# Replacements in a minibinder against a Bacteroidaceae glycosyltransferase

The starting design is a 73-residue minibinder modelled against a family 2 glycosyltransferase from Bacteroidaceae, possibly just one domain of that protein.

Target: MNKKLVSIIMPVYQAEKFLCDTINSVLAQTYSNWELILVDDGSTDSSGEICDTYARKDNRIKVVHQLNAGQASARNSGMDLAKGDYIGFLDNDDFYYPDTVRILVIFLTILKIYT

Starting binder: EVIPVEIDGYRLDVEFDKDFLIASATKDDGKPGFLAIPFDTDDSDTRLKIARVAADIQSKSKSLLEYFDPLLD

The two are predicted to dock like this:
């Protein structure tokens, strides 16, 4: 059975206080076949540095640094890089529960099979 | 537009948005997580079939999830 790739797109802007927890929630997922696309939208705090640090630790994490152009622009930049069968967006101050991605992959897979 | 399903403390919803089927999962009162796939149809028959599958998942959730969960690993 082919394992579906999930692209998670995270716009990042001035998020140094929350970003580690949010990225850690993705690292903690029980479903392992994901890529995380961090789009640093011109942060002036340590957010960009945090993104780069995580990308060095895990090759599923990719970072794009861009001049500040807003959340919609950052999401579009992430969409241009996404290679996943499924696409997700996670804001830099949210988090996933450990089974969130697994449950969603199962649900979408079931829905698609029966159509 | 929302087809509610509750499984293992997760509330699952499905929504149709132009070219995407969007699924969301919320645990208890937490923030939702979302995934989407391309879904290129505005055909009401297909939307009805998906709604029926979502309802069937709700009524049979444990057996269907247990079957598919191991296959995804």
């Amino acid at each position: 059975m082919n394992k579906k790739l999930v692209s998670i797109i995270m716009p990042v802007y001035q998020a140094e206080k929350f970003l580690c927890d949010t990225i850690n929630s993705v690292l903690a997922q029980t479903y392992s076949n994901w890529e995380l696309i961090l789009v640093d939208d011109g942060s002036t705090d340590s957010s960009g540095e945090i993104c780069d640090t995580y990308a060095r630790k895990d090759n599923r994490i990719k970072v794009v640094h861009q001049l500040n152009a807003g959340q919609a622009s950052a999401r579009n930049s992430g969409m241009d890089l996404a290679k996943g069968d499924y696409i997700g967006f996670l804001d830099n101050d949210d988090f996933y529960y450990p089974d969130t991605v697994r449950i969603l992959v199962i649900f979408l897979t079931i829905l698609k099979i029966y159509t | 537009e929302v087809i509610p399903v509750e499984i293992d403390g997760y509330r699952l919803d499905v929504e149709f948005d132009k070219d995407f089927l969007i699924a969301s999962a919320t645990k208890d009162d937490g923030k939702p997580g979302f995934l989407a796939i391309p879904f290129d149809t505005d055909d009401s028959d297909t939307r009805l079939k998906i709604a029926r599958v979502a309802a069937d998942i709700q009524s049979k959730s444990k057996s269907l999830l247990e079957y598919f969960d191991p296959l995804l690993d």

The binder lays its strands against the target's helical stretch from D99 to Y114, meeting hydrophobic residues such as I103, L104, F107 and L108. Its fourth strand makes a backbone hydrogen bond with target I87, its helix covers target L111 to T115, and its tail runs past target R102 and I106.

Every structure here is a prediction, and every outcome is inferred from those predictions rather than measured. Each mutant is compared with the parent, meaning the best design so far.

## Y10→Q

Binder Y10, on the second strand, lies against target D99, T100 and I103. With glutamine there, the mutant underperforms in silico. It has no reliable placement on the target, perhaps because a flexible amide cannot replace the ring's broad surface.

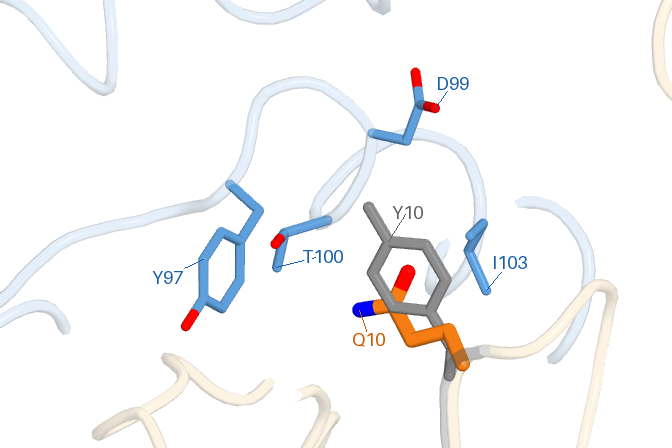
Y10→Q beside target Y97, D99, T100 and I103, with the old side chain gray, the new one orange and the target blue. Only one of the repeated predictions is pictured each time, with dashes for its possible hydrogen bonds; the discussion ignores those that don't recur across predictions.

## L35→Y/F68→L

Binder L35, on the fourth strand, contacts target V6, L104 and L108, while F68 in the tail meets target I110 and I113. The pair is expected to reduce affinity, and the binding geometry becomes uncertain. Tyrosine may crowd the site at 35, or leucine may cover too little at 68.

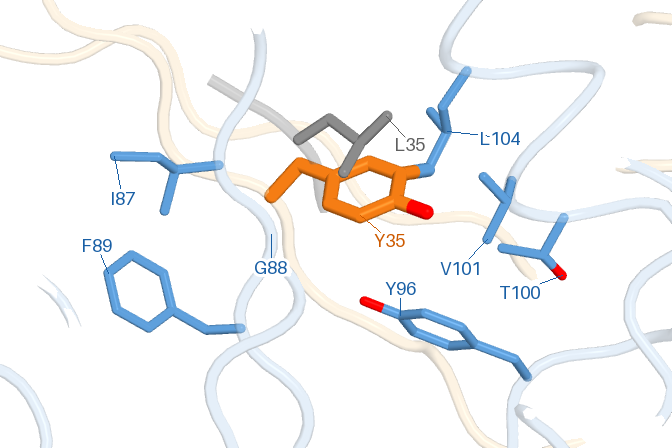
L35→Y with nearby target residues, including F89, Y96 and L104.

## L12→W

On the binder's second strand, L12 rests against target I103 and F107. Tryptophan is expected to reduce affinity. No dependable complex emerges, which suggests that the indole is too bulky for this spot, hydrophobic though it is.

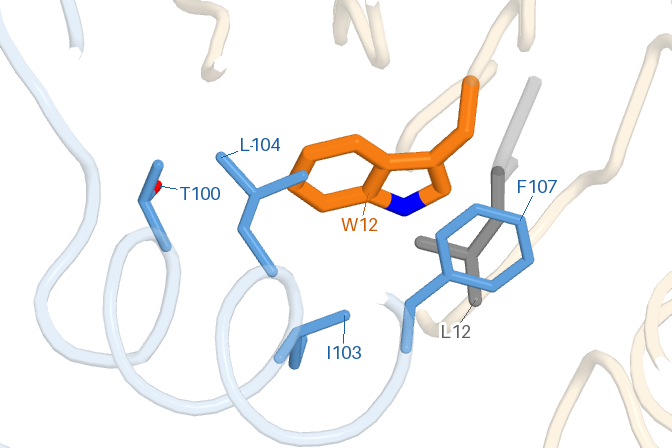
L12→W near target T100, I103, L104 and F107.

## L21→Y

Binder L21 reaches from the third strand to target L108. The tyrosine mutant underperforms in silico, and its position on the target is unresolved. A rigid ring with a polar tip probably fits this leucine-to-leucine contact poorly.

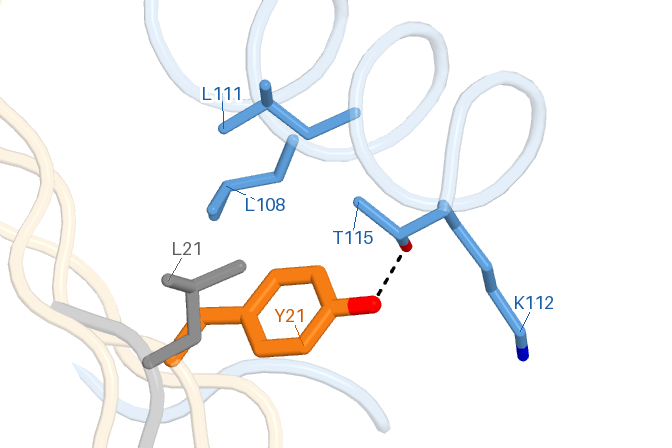
L21→Y alongside target L108, L111, K112 and T115.

## P38→S

Binder P38, on the fourth strand, only grazes target D85. Serine is expected to reduce affinity and leaves no trustworthy docking. So faint a contact does not explain the loss, though proline may help hold the strand's shape.

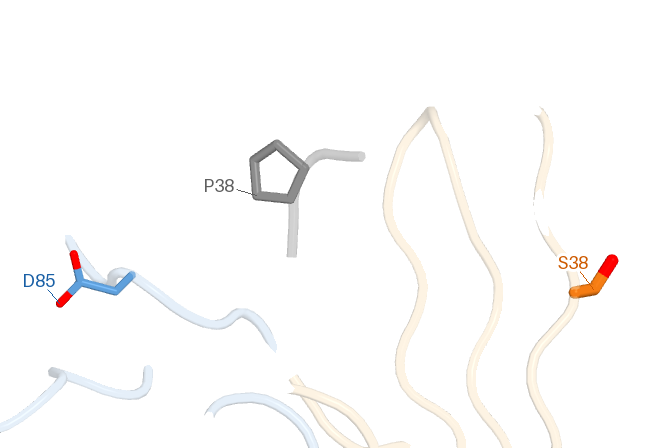
P38→S near target D85, overlaid on the parent's pose.

## L21→D

This replacement puts aspartate where binder L21 meets target L108. The mutant underperforms badly in silico, with no convincing placement. Burying a carboxylate against leucine is costly, which would explain a larger loss than with tyrosine.

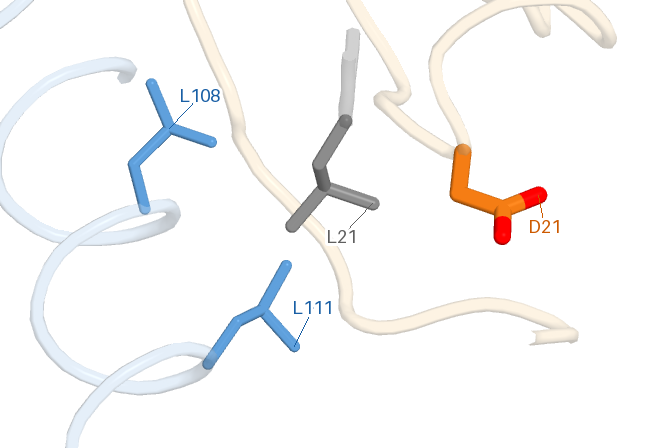
L21→D near target L108 and L111, overlaid on the parent's pose.

## V53→P/L65→E

V53 in the binder's helix contacts target L111 and Y114, and L65 in the tail contacts target I106. Together the replacements are expected to reduce affinity, and the complex is poorly defined. Either could be responsible, since proline disrupts helices and glutamate brings charge to a hydrophobic contact.

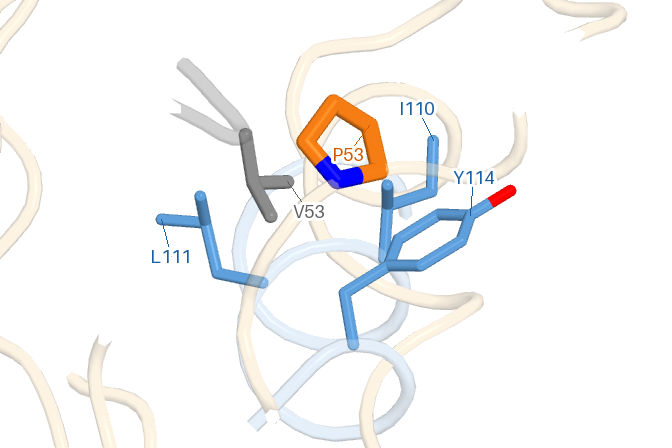
V53→P by target I110, L111 and Y114, overlaid on the parent's pose.

## V53→G

Here binder V53 loses the side chain that touches target L111 and Y114. The mutant outperforms the parent in silico and takes its place.

Glycine itself hardly reaches either residue, but binder I50 now contacts target L111, and binder D56 both rests against and hydrogen-bonds to target Y114. Glycine usually destabilizes a helix, but here the freed space seems to let its neighbours settle against the target.

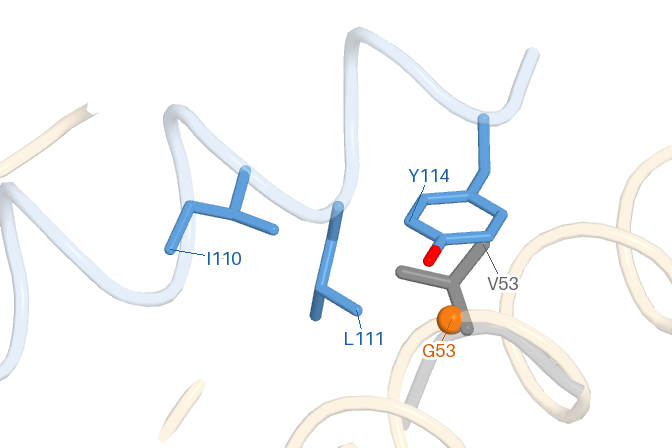
V53→G facing target I110, L111 and Y114.

## Y10→M/A23→Y

In this parent, binder Y10 touches target Y97, D99, T100 and I103 and hydrogen-bonds to the T100 backbone. Binder A23, on the third strand, sits against target F107 and L108. The double replacement is expected to reduce affinity sharply, and no reliable arrangement is found. Methionine lacks tyrosine's hydroxyl, and a ring may not fit in alanine's space, but their effects cannot be separated.

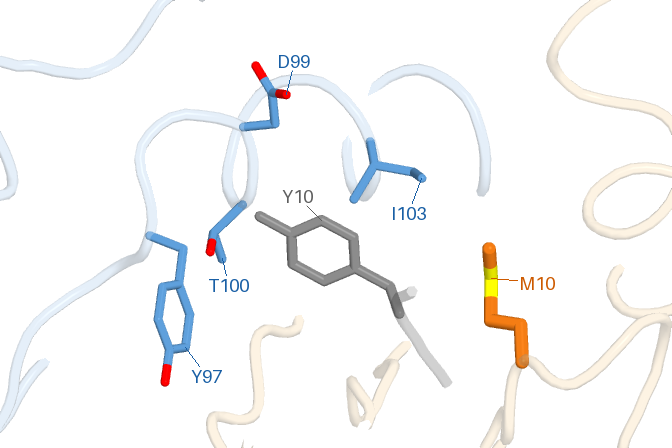
Y10→M near target Y97, D99, T100 and I103, overlaid on the parent's pose.

## A36→R/L72→F

Binder A36 makes the backbone hydrogen bond with target I87, while L72 in the tail only brushes target R102. This mutant outperforms in silico by a wide margin and becomes the parent.

R36 keeps the hydrogen bond and adds contacts with target I87 and F89, plausibly through its long aliphatic stem. F72 finds no consistent partner. Binder I37, L64 and L65 gain contacts with target L108, I106 and D99 respectively, while binder F68 loses target I113. Arginine looks the likelier contributor, although the two replacements arrive together.

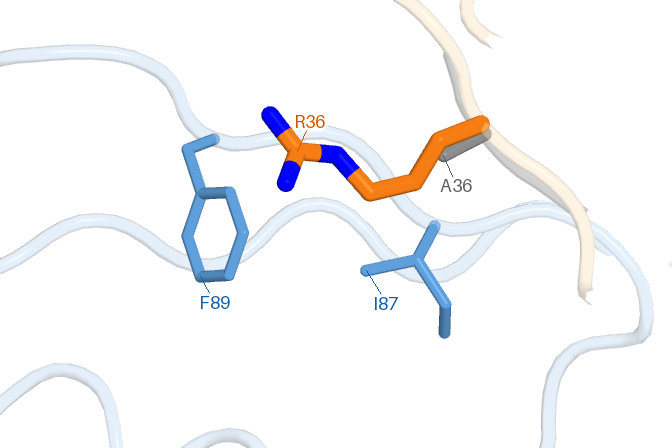
A36→R beside target I87 and F89.

## A25→I/D56→A

Binder A25, on the third strand, faces target L104, and D56 hydrogen-bonds to target Y114. A large drop in affinity is expected for this pair.

The binder repositions, with I25 meeting target T100 and I103 instead. A56 still touches target Y114 but cannot make the hydrogen bond, and binder Y10 loses its bond to target T100. A new salt bridge from binder D8 to target R102 does not compensate. Crowding at 25 and the missing carboxylate at 56 may both matter.

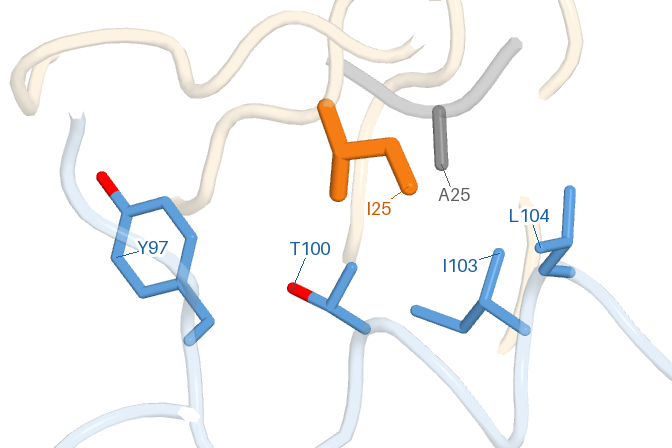
A25→I among target Y97, T100, I103 and L104.

## Y10→T

Threonine replaces binder Y10, which covers target D99, T100 and I103 and bonds to the T100 backbone. The mutant underperforms in silico. T10 keeps only a glancing contact with target I103, apparently too short to supply either the ring's coverage or its hydrogen bond.

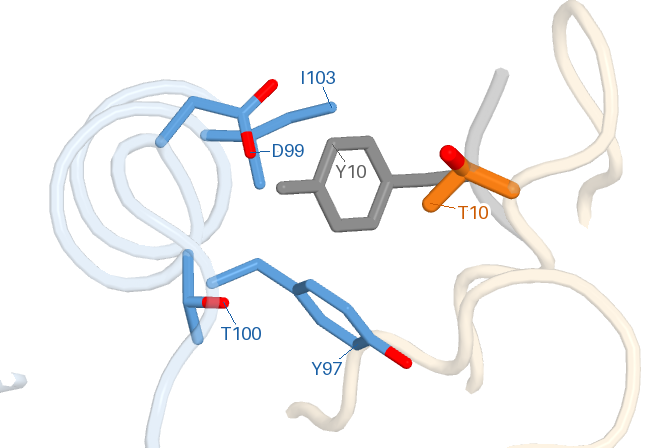
Y10→T near target Y97, D99, T100 and I103.

## D8→L/L12→E

Binder D8, in a loop, touches target I103, and L12 touches target I103 and F107. The combination is expected to reduce affinity greatly and gives no credible docking. A charge at the hydrophobic position 12 is the obvious suspect, but the loop replacement may contribute.

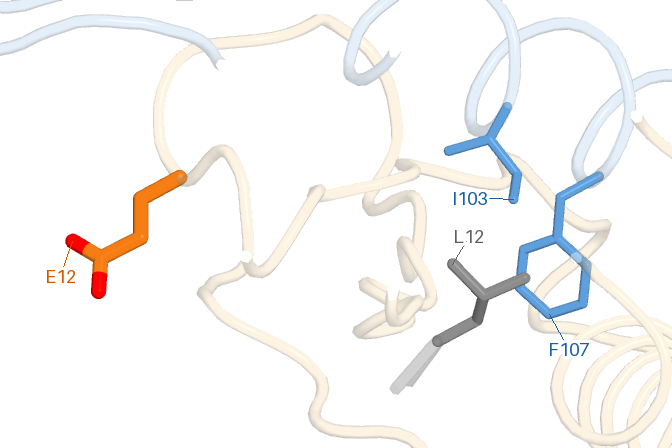
L12→E near target I103 and F107, overlaid on the parent's pose.

## D8→P

Binder D8, next to target I103, now changes alone. Proline is expected to reduce affinity. It makes no lasting contact, and nearby binder Y10 loses both its contact and its hydrogen bond with target T100. Proline may reshape the loop that positions the tyrosine.

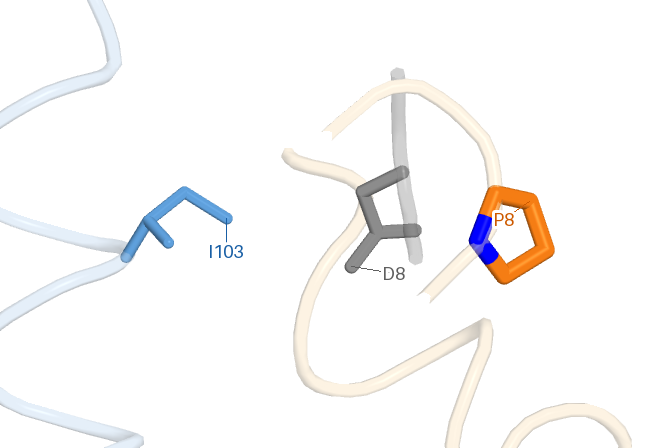
D8→P next to target I103.

## G53→I/F68→I

Binder G53 lies just within reach of target L111 and Y114, and F68 contacts target I106 and I110. With isoleucine at both positions, the mutant underperforms heavily in silico.

I53 contacts target L111 and Y114, much as valine did, but binder K49 loses its contact with Y114 and binder D56 its hydrogen bond. I68 has no stable partner. This fits the idea that bulk at 53 holds the helix away, though losing the ring at 68 could also be costly.

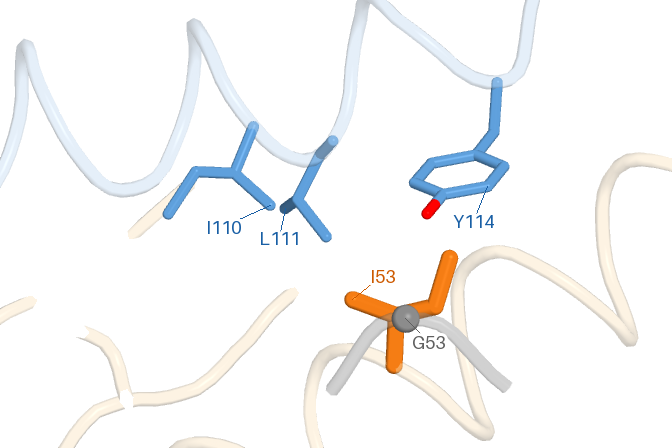
G53→I facing target I110, L111 and Y114.

## T46→K

T46, in the binder's helix, touches target T115. Lysine is expected to enhance affinity, so this mutant is the new parent. K46 touches the same residue, and the contacts do not explain the gain. Lysine's greater helix propensity is one possibility.

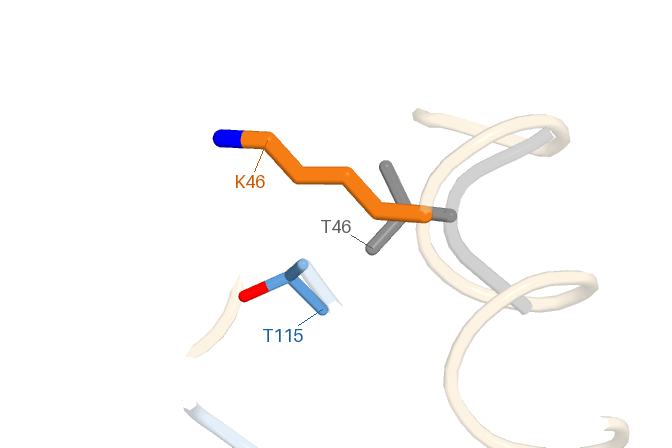
T46→K beside target T115.

## F34→A

Binder F34, on the fourth strand, only skims target I87, G88, F89, Y96 and L104. The alanine mutant performs about the same in silico, and the parent stays. A34 keeps the same faint contacts, so the ring seems to add little to the interface.

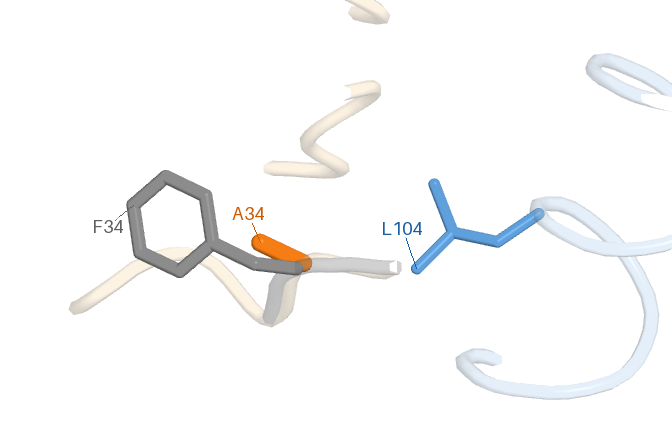
F34→A near target L104.

## L35→F/L64→M

Binder L35 nestles among target V6, Y86, L104 and L108, while L64 in the tail meets target I103, I106 and F107. These replacements are expected to reduce affinity severely.

The binder moves, leaving F35 against target I8, G88, Y96 and L104 and M64 against target I110. Binder L21 loses target L108, binder Y10 loses target T100, and binder R36 comes close to the like-charged target R75. A ring at 35 may force the move, although both aromatic replacements there have come with a second change.

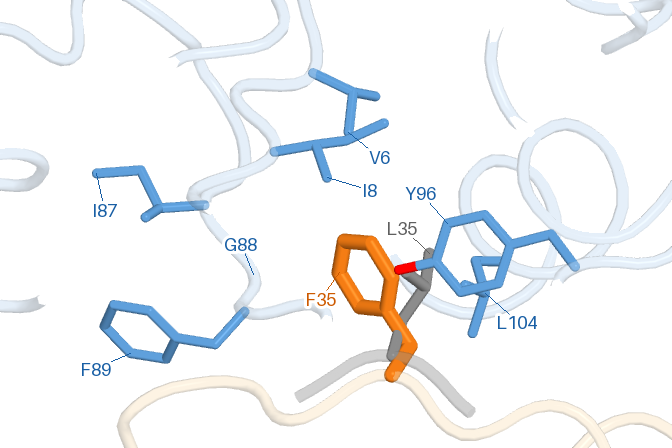
L35→F near target V6, I8, G88, Y96 and L104, with the parent overlaid on the new pose.

## F72→L

Binder F72, in light contact with target M1 and K3, reverts to leucine. Affinity is expected to be essentially unchanged, and the parent is kept. L72 rests against target T109. The tolerance here points to R36 as the main source of the earlier paired gain.

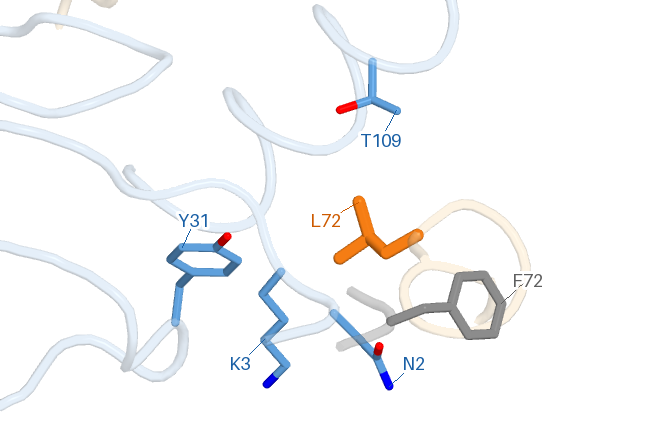
F72→L near target N2, K3, Y31 and T109, with the parent overlaid on the new pose.

## The resulting design

The best design carries A36→R/T46→K/V53→G/L72→F. It far outperforms the starting design in silico, and its interface is predicted with confidence.

Final binder: EVIPVEIDGYRLDVEFDKDFLIASATKDDGKPGFLRIPFDTDDSDKRLKIARGAADIQSKSKSLLEYFDPLFD

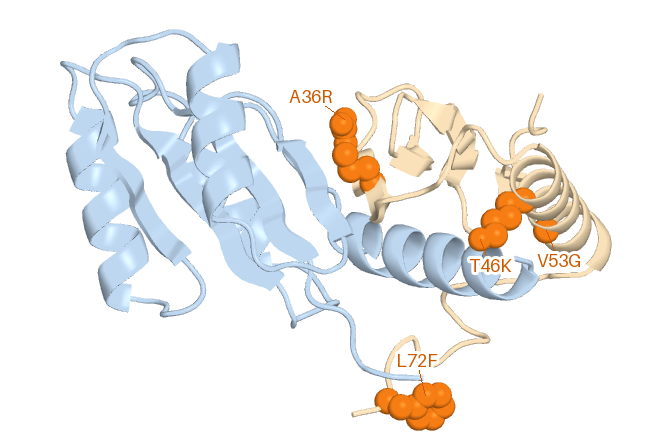
The final complex, with the target pale blue, the binder pale orange and side chains that differ from the start as orange spheres.

## What this target wants from a binder

The predictions favor closely fitted hydrophobic coverage of target I103, L104, F107 and L108. That means leucine at binder positions 12 and 21. On evidence from paired replacements only, it also means alanine at 23 and 25, leucine at 35, 64 and 65, and phenylalanine at 68.

Around that core, they favor tyrosine at binder 10 to reach the target T100 backbone, and arginine at 36 to lie along target I87 and F89. In the binder's helix, they prefer lysine at 46 and glycine at 53, with D56 hydrogen-bonded to target Y114. Binder positions 34 and 72 tolerate the replacements tried.

The models argue against adding bulky rings or acidic side chains to the hydrophobic core, refilling position 53, putting proline at 8 or swapping proline for serine at 38.